Scientist: Which surface of the target, a Weissella acylphosphatase, does the binder cover?
Target sequence: MIAKKVIVRGRVQGVGFRYFTKQLADKLGVTGVVWNASDGSVRIEAQADETVMTDFVNGVKVSPSPYGRVDSVESEIIPVDESRRVFKAI
Starting minibinder, 91 residues: MSARELEEEVIRKFGMLMDWASEVDVDREFEELMSRFIRLMAVYRRILRAIERGEDSEELRRELRAVRRKLERLLRRMAREVERARRRRRQ

Computed backbone of the complex, before any changes:
Amino acid sequence: MIAKKVIVRGRVQGVGFRYFTKQLADKLGVTGVVWNASDGSVRIEAQADETVMTDFVNGVKVSPSPYGRVDSVESEIIPVDESRRVFKAI
Amino acid sequence: MSARELEEEVIRKFGMLMDWASEVDVDREFEELMSRFIRLMAVYRRILRAIERGEDSEELRRELRAVRRKLERLLRRMAREVERARRRRRQ
Repeated sequence: MIAKKVIVRGRVQGVGFRYFTKQLADKLGVTGVVWNASDGSVRIEAQADETVMTDFVNGVKVSPSPYGRVDSVESEIIPVDESRRVFKAI
Repeated sequence: MSARELEEEVIRKFGMLMDWASEVDVDREFEELMSRFIRLMAVYRRILRAIERGEDSEELRRELRAVRRKLERLLRRMAREVERARRRRRQ
């Protein structure tokens, strides 16, 4: 089990990015949250086993939204929150 | 307005609805409409690209307009489902 904070930049707001990110997370069994930041980025806190996390981040990098474009992804390891049971768009 | 500009407008409206849908509990009907929109948008793009490559005909242009109207109907239906879900949340 690993947890990451992910910052996604590009054409990622106004294209349903949060909705499709939640769909991807639910498909893969990822818990956490996604939100739009005021600087135009999409922010994610995600938790999963390492193999699942790799698949999740790769899916984010190619854009979960069919109409979005991801220009960059930054991530860092964060502490696991064992109370998380779902993935939420907020 | 050009066909490309119309394509961009339709995609922008879809994106706005999806952002709103992220904040409520939409149901299976919304998800089916969304899936149909994505598939039909791919058809629209394929016809538009064919016209741009020089396969321009009145038949293809009629099909493009018909698909555009279907996309707009899907957007209206999706908007109604989002509004229905928003009302449930406020209760």

Colleague: Its first two helices lie across a target helix bearing R18, Y19 and F20, the loop just before it, and another loop bearing P66 and Y67. All the complexes here are models, and the binding outcomes are predicted from them, not measured.

Scientist: What happens with V26W and F37I in the binder's second helix?

Colleague: Predicted binding is greatly reduced. V26 only grazes target Y19, while F37 rests against target Y67. The variant has no reliable placement, so either the added bulk or the lost ring could be responsible.

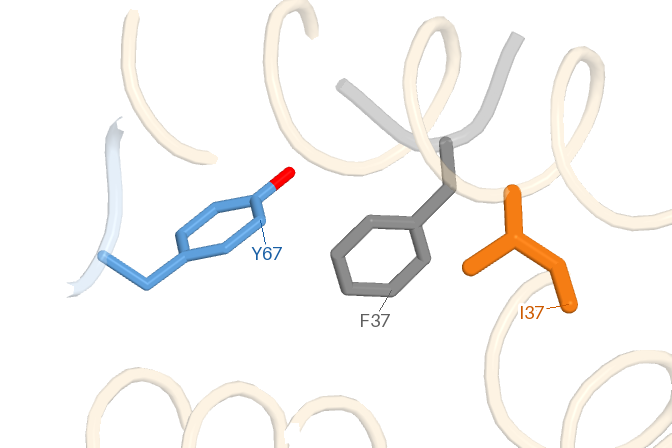
F37I is shown near Y67, with the old side chain gray, the new one orange and target residues blue. Throughout, dashed lines are the polar contacts of just the one model drawn; the discussion ignores those that don't recur across predictions.

Scientist: And M18A, W20E and M34V?

Colleague: The modelled interface improves greatly, making this the template, the design that further swaps build on. M18 touches target G16, Y19 and F20, whereas alanine touches just Y19. V34 keeps methionine's contacts with target Y19 and F20, and neither residue at binder position 20 engages the target steadily. Smaller side chains may let the helices settle closer, but no swap is isolated.

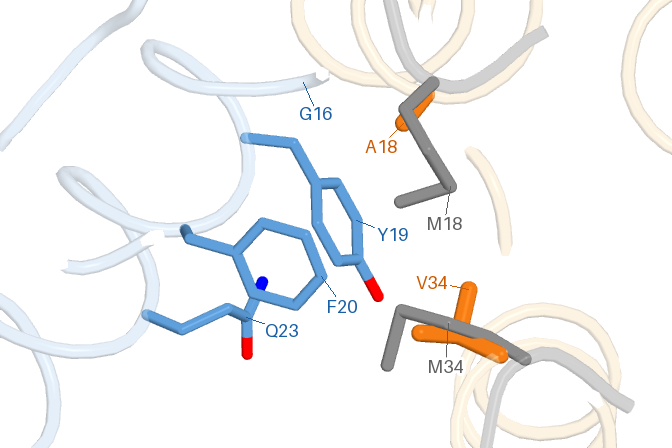
M18A and M34V are shown with target G16, Y19, F20 and Q23.

Scientist: What about I11P with D19W?

Colleague: That variant is far less likely to bind, by the model, and its position is uncertain. In the template, I11 contacts target Y67 and D19 hydrogen-bonds to the backbone of target G16. Proline tends to break helices, and tryptophan lacks aspartate's acceptor oxygens, so both are plausible causes.

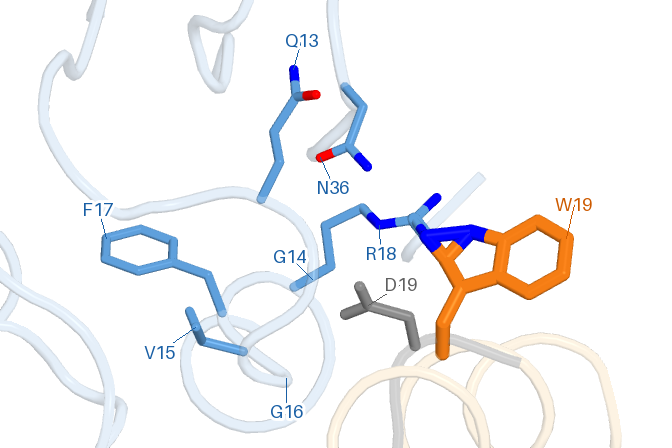
D19W is shown beside target G14, V15, G16, F17 and R18.

Scientist: How do F30Y and I38M fare?

Colleague: The modelled interface deteriorates sharply. Binder position 30 still meets target Y19, and M38 keeps isoleucine's contacts with target F20 and P66 while adding Y67. These contacts don't explain the decline.

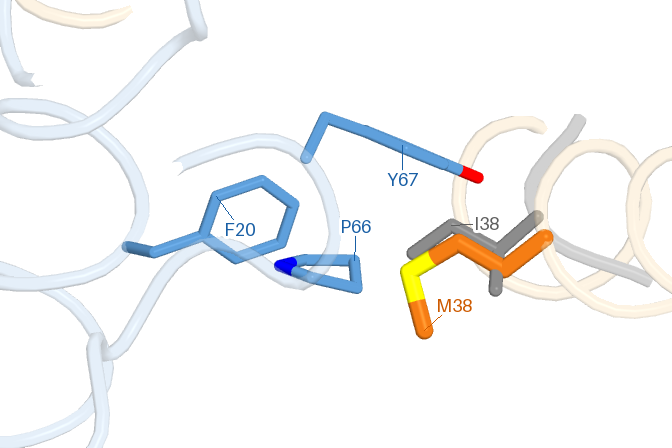
I38M is shown with target F20, P66 and Y67.

Scientist: Suppose F30Y comes with A18I and F37L?

Colleague: It is predicted to bind much worse. I18 reaches target G16 as well as Y19, and binder D19 gains a backbone hydrogen bond to target R18. However, Y30 only brushes target Y19, and L37 loses hold of target Y67, perhaps because leucine lacks phenylalanine's reach and flat face.

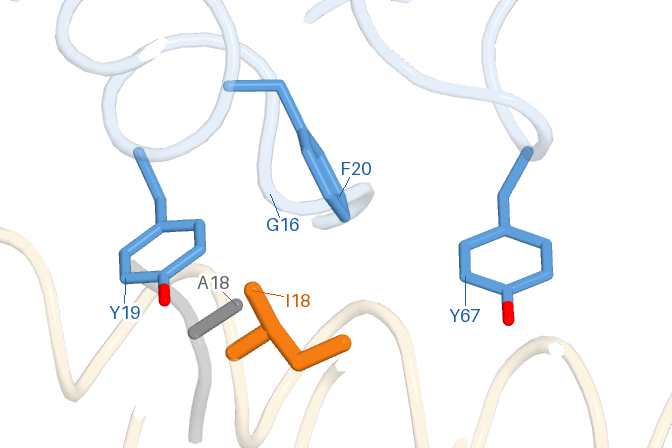
A18I is shown with target G16, Y19, F20 and Y67.

Scientist: And A21Q with I38Y?

Colleague: Predicted binding is again greatly reduced. Q21 meets target Y19 more fully than alanine, Y38 adds target Y67 to its contacts, and binder G15 gains a backbone hydrogen bond with target G16. But binder M41 and R45 both lose Y67, suggesting that the new ring displaces them.

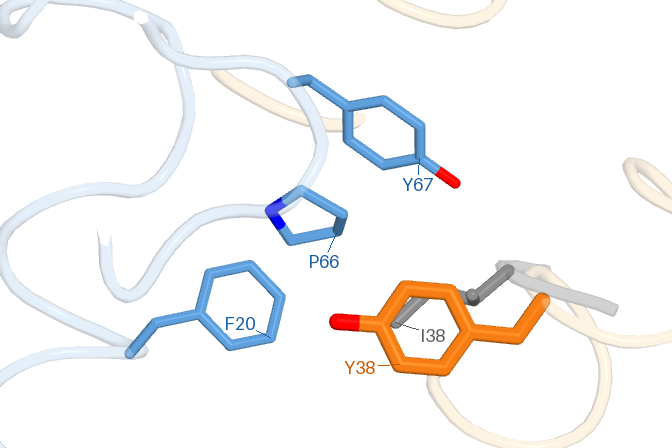
I38Y is shown with target F20, P66 and Y67.

Scientist: What do A21I and R89L do?

Colleague: The variant is predicted to bind worse. I21 leans on target Y19, which alanine hardly reaches, and binder V26 joins it. Binder position 89, in the third helix, has no lasting target contact either way. The contacts offer no clear reason for the loss.

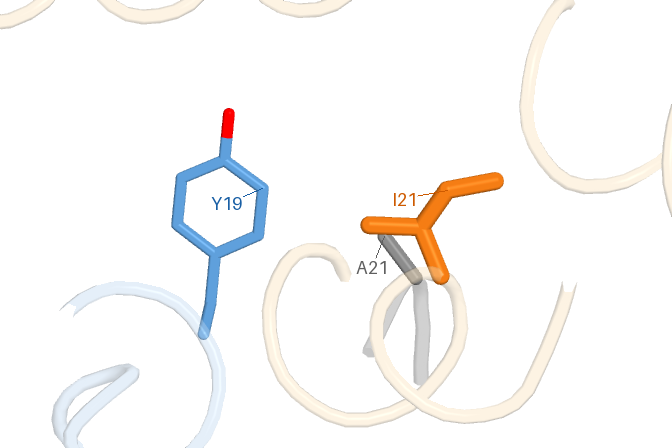
A21I is shown beside target Y19.

Scientist: How about R12A, E31A and M41I?

Colleague: Predicted binding is essentially unchanged, so the template stays. Binder positions 12 and 31 touch the target only lightly, before and after. I41 keeps little of methionine's contact with target Y67, and binder R45 loses its own. New hydrogen bonds, from binder G15 and D19 to the backbone of target G16 and F17 respectively, may compensate.

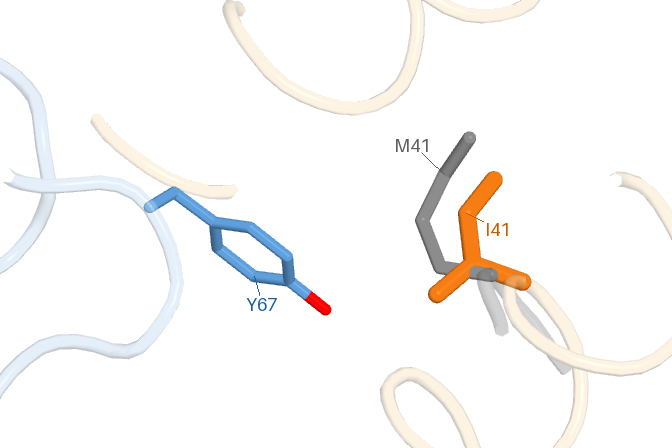
M41I is shown beside target Y67.

Scientist: And A18V, S22Q and F37Y?

Colleague: The modelled interface deteriorates badly. V18 and Y37 keep their respective target partners, Y19 and Y67. Q22 adds target A89, and binder R45 hydrogen-bonds to the backbone of target P66. Yet binder E23 loses its salt bridge to target R18, and binder I38 loses P66. The larger side chains may shift the helices.

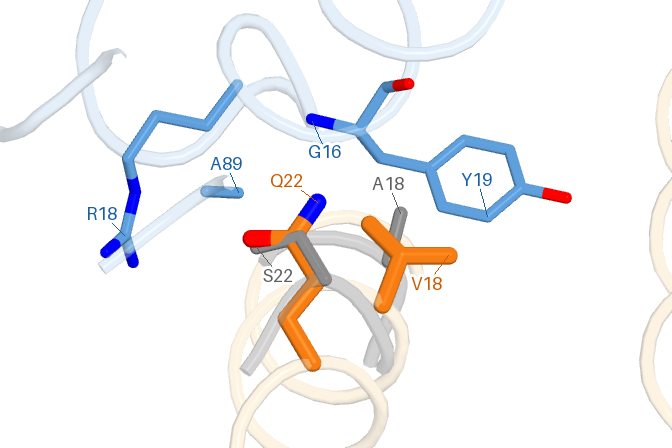
S22Q and A18V are shown with target G16, R18, Y19 and A89.

Scientist: What comes of E23D with F30L?

Colleague: That variant is less likely to bind, by the model. E23's salt bridge to target R18 disappears, leaving D23 just skimming target A89. Aspartate has the same charge but is probably too short. L30 also gives up phenylalanine's contact with target Y19, so the cost may be shared.

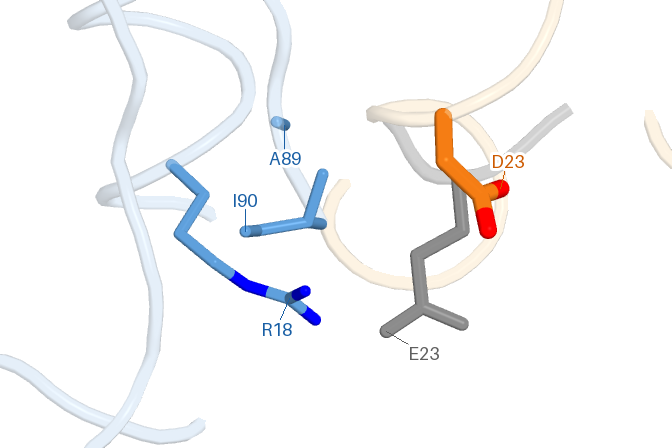
E23D is shown with target R18, A89 and I90.

Scientist: And S22A with D27E?

Colleague: Predicted binding is improved, and this becomes the template. A22 keeps serine's contact with target Y19 but not R18, while binder position 27 has no stable contact before or after. Binder D19 gains hydrogen bonds to the backbone of target R18 and Y19, and binder E23 meets target A89. Alanine, small and helix-favoring, may allow that closer fit.

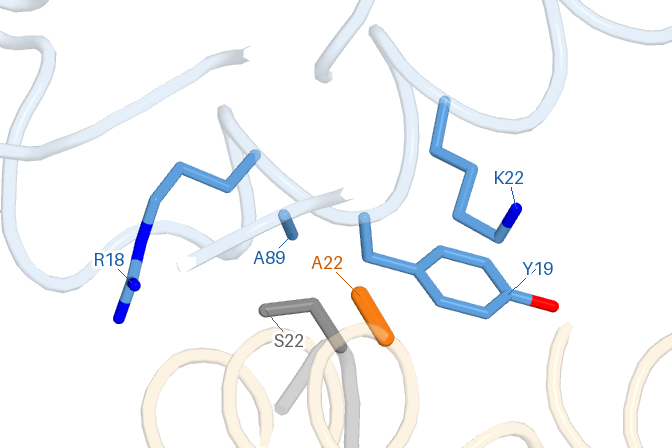
S22A is shown with target R18, Y19, K22 and A89.

Scientist: What about E7R, F30E and M41F?

Colleague: The variant is predicted to bind better and takes over as the template. Binder position 7 makes no steady contact in either form. F41 keeps methionine's contact with target Y67, now ring against ring. E30 largely lets go of target Y19, while binder E27 now lies against Y19 and forms a salt bridge with target K22. Removing the F30 ring may make room for it, though the swaps' separate effects are unknown.

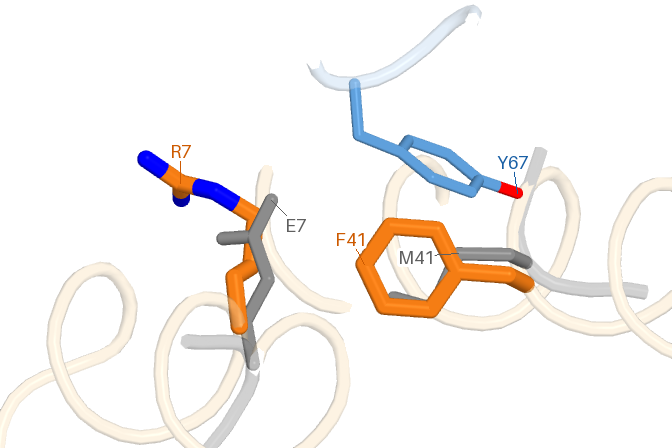
M41F and E7R are shown, along with target Y67.

Scientist: How does A21I do alongside I38V?

Colleague: The modelled interface deteriorates steeply. I21 gains contact with target Y19, but binder E27 loses both Y19 and its salt bridge to target K22, possibly through crowding. The shorter V38 loses target P66 and scarcely reaches F20 and Y67.

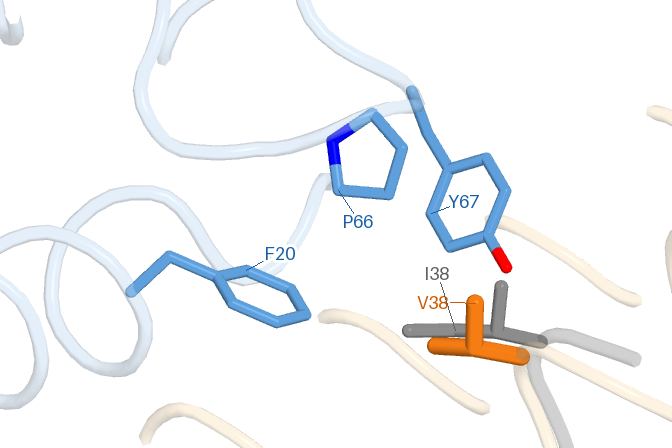
I38V is shown with target F20, P66 and Y67.

Scientist: And E8D, K13R and I38M?

Colleague: Predicted binding is reduced. Shortening E8 forfeits its salt bridge to target R11, and M38 trades target P66 for Y67 while keeping F20. Binder position 13 stays out of regular contact. Either lost interaction could matter.

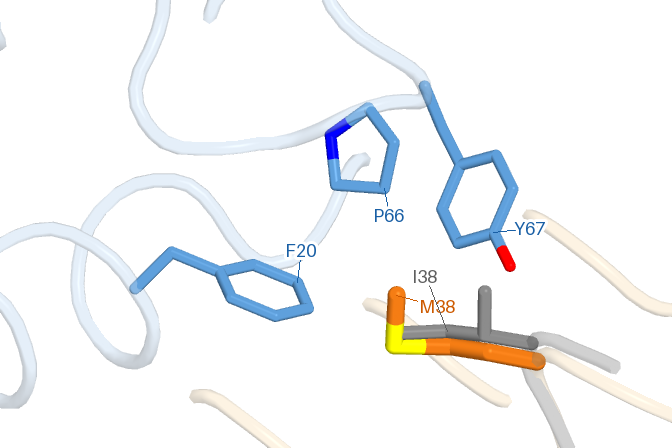
I38M is shown among target F20, P66 and Y67.

Scientist: What follows from E23M, D25H and F37L?

Colleague: By the model, binding is much less likely, and no trustworthy arrangement emerges. Methionine cannot replace E23's salt bridge with target R18, and leucine removes the ring that meets target Y67. D25, in a binder loop, only grazes target K22, so it seems a less likely cause.

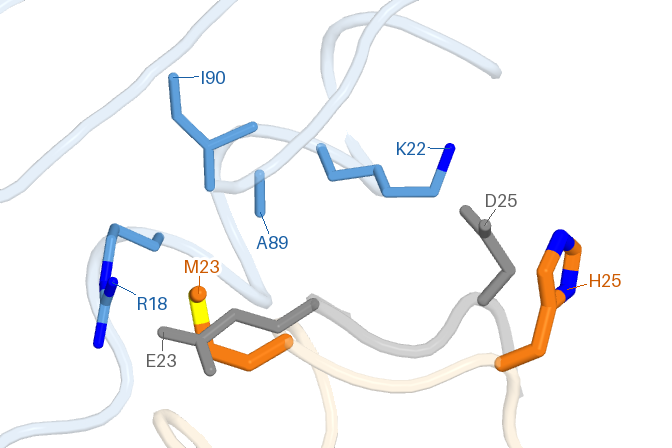
E23M and D25H are shown with target R18, K22, A89 and I90.

Scientist: And I11V with F14A?

Colleague: It is predicted to bind far worse, with no dependable placement on the target. In the template, both residues touch target Y67, and F14 also touches target F20. Trimming both probably hollows out this hydrophobic patch.

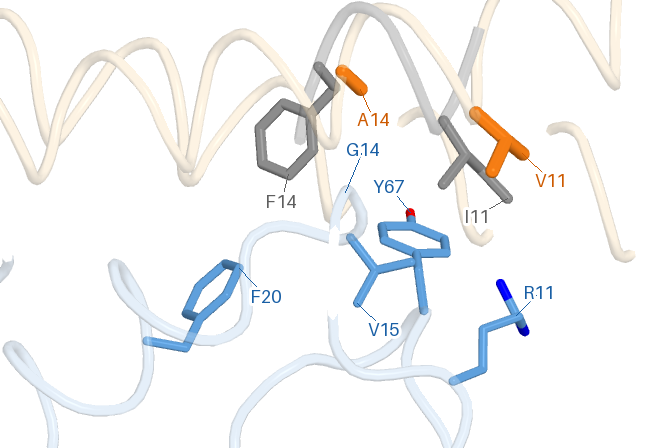
I11V and F14A are shown with target R11, G14, V15, F20 and Y67.

Scientist: Which design comes out best overall?

Colleague: The one carrying E7R, M18A, W20E, S22A, D27E, F30E, M34V and M41F. It is predicted to bind far better than the starting design, with a confidently modelled interface.
Final sequence: MSARELREEVIRKFGMLADEAAEVDVEREEEELVSRFIRLFAVYRRILRAIERGEDSEELRRELRAVRRKLERLLRRMAREVERARRRRRQ

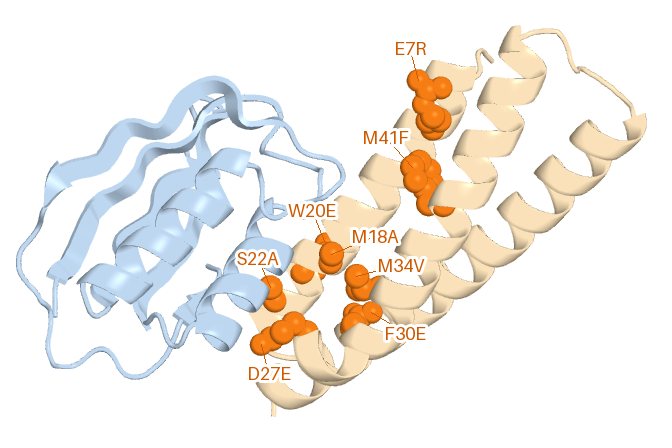
The final complex is shown with the target pale blue, the binder pale orange and side chains that differ from the start as orange spheres.

Scientist: So what does this target want from a binder?

Colleague: The predictions favor a hydrophobic cluster around target F20, P66 and Y67, made of binder I11, F14, F37, I38 and F41. Against target Y19 they favor compact side chains: binder A18, A22 and V34, with A21 nearby. Acidic residues complete the site. Binder D19 hydrogen-bonds to the target backbone and, with E23, pairs with target R18, while binder E8 and E27 reach target R11 and K22.

They disfavor larger residues at binder positions 18, 21 and 22, shortening E8 or E23, replacing D19, F37 or I38, and trimming or kinking the helix at I11 and F14. Since the swaps come in groups, these preferences are inferences, and added contacts alone often fail to improve predicted binding.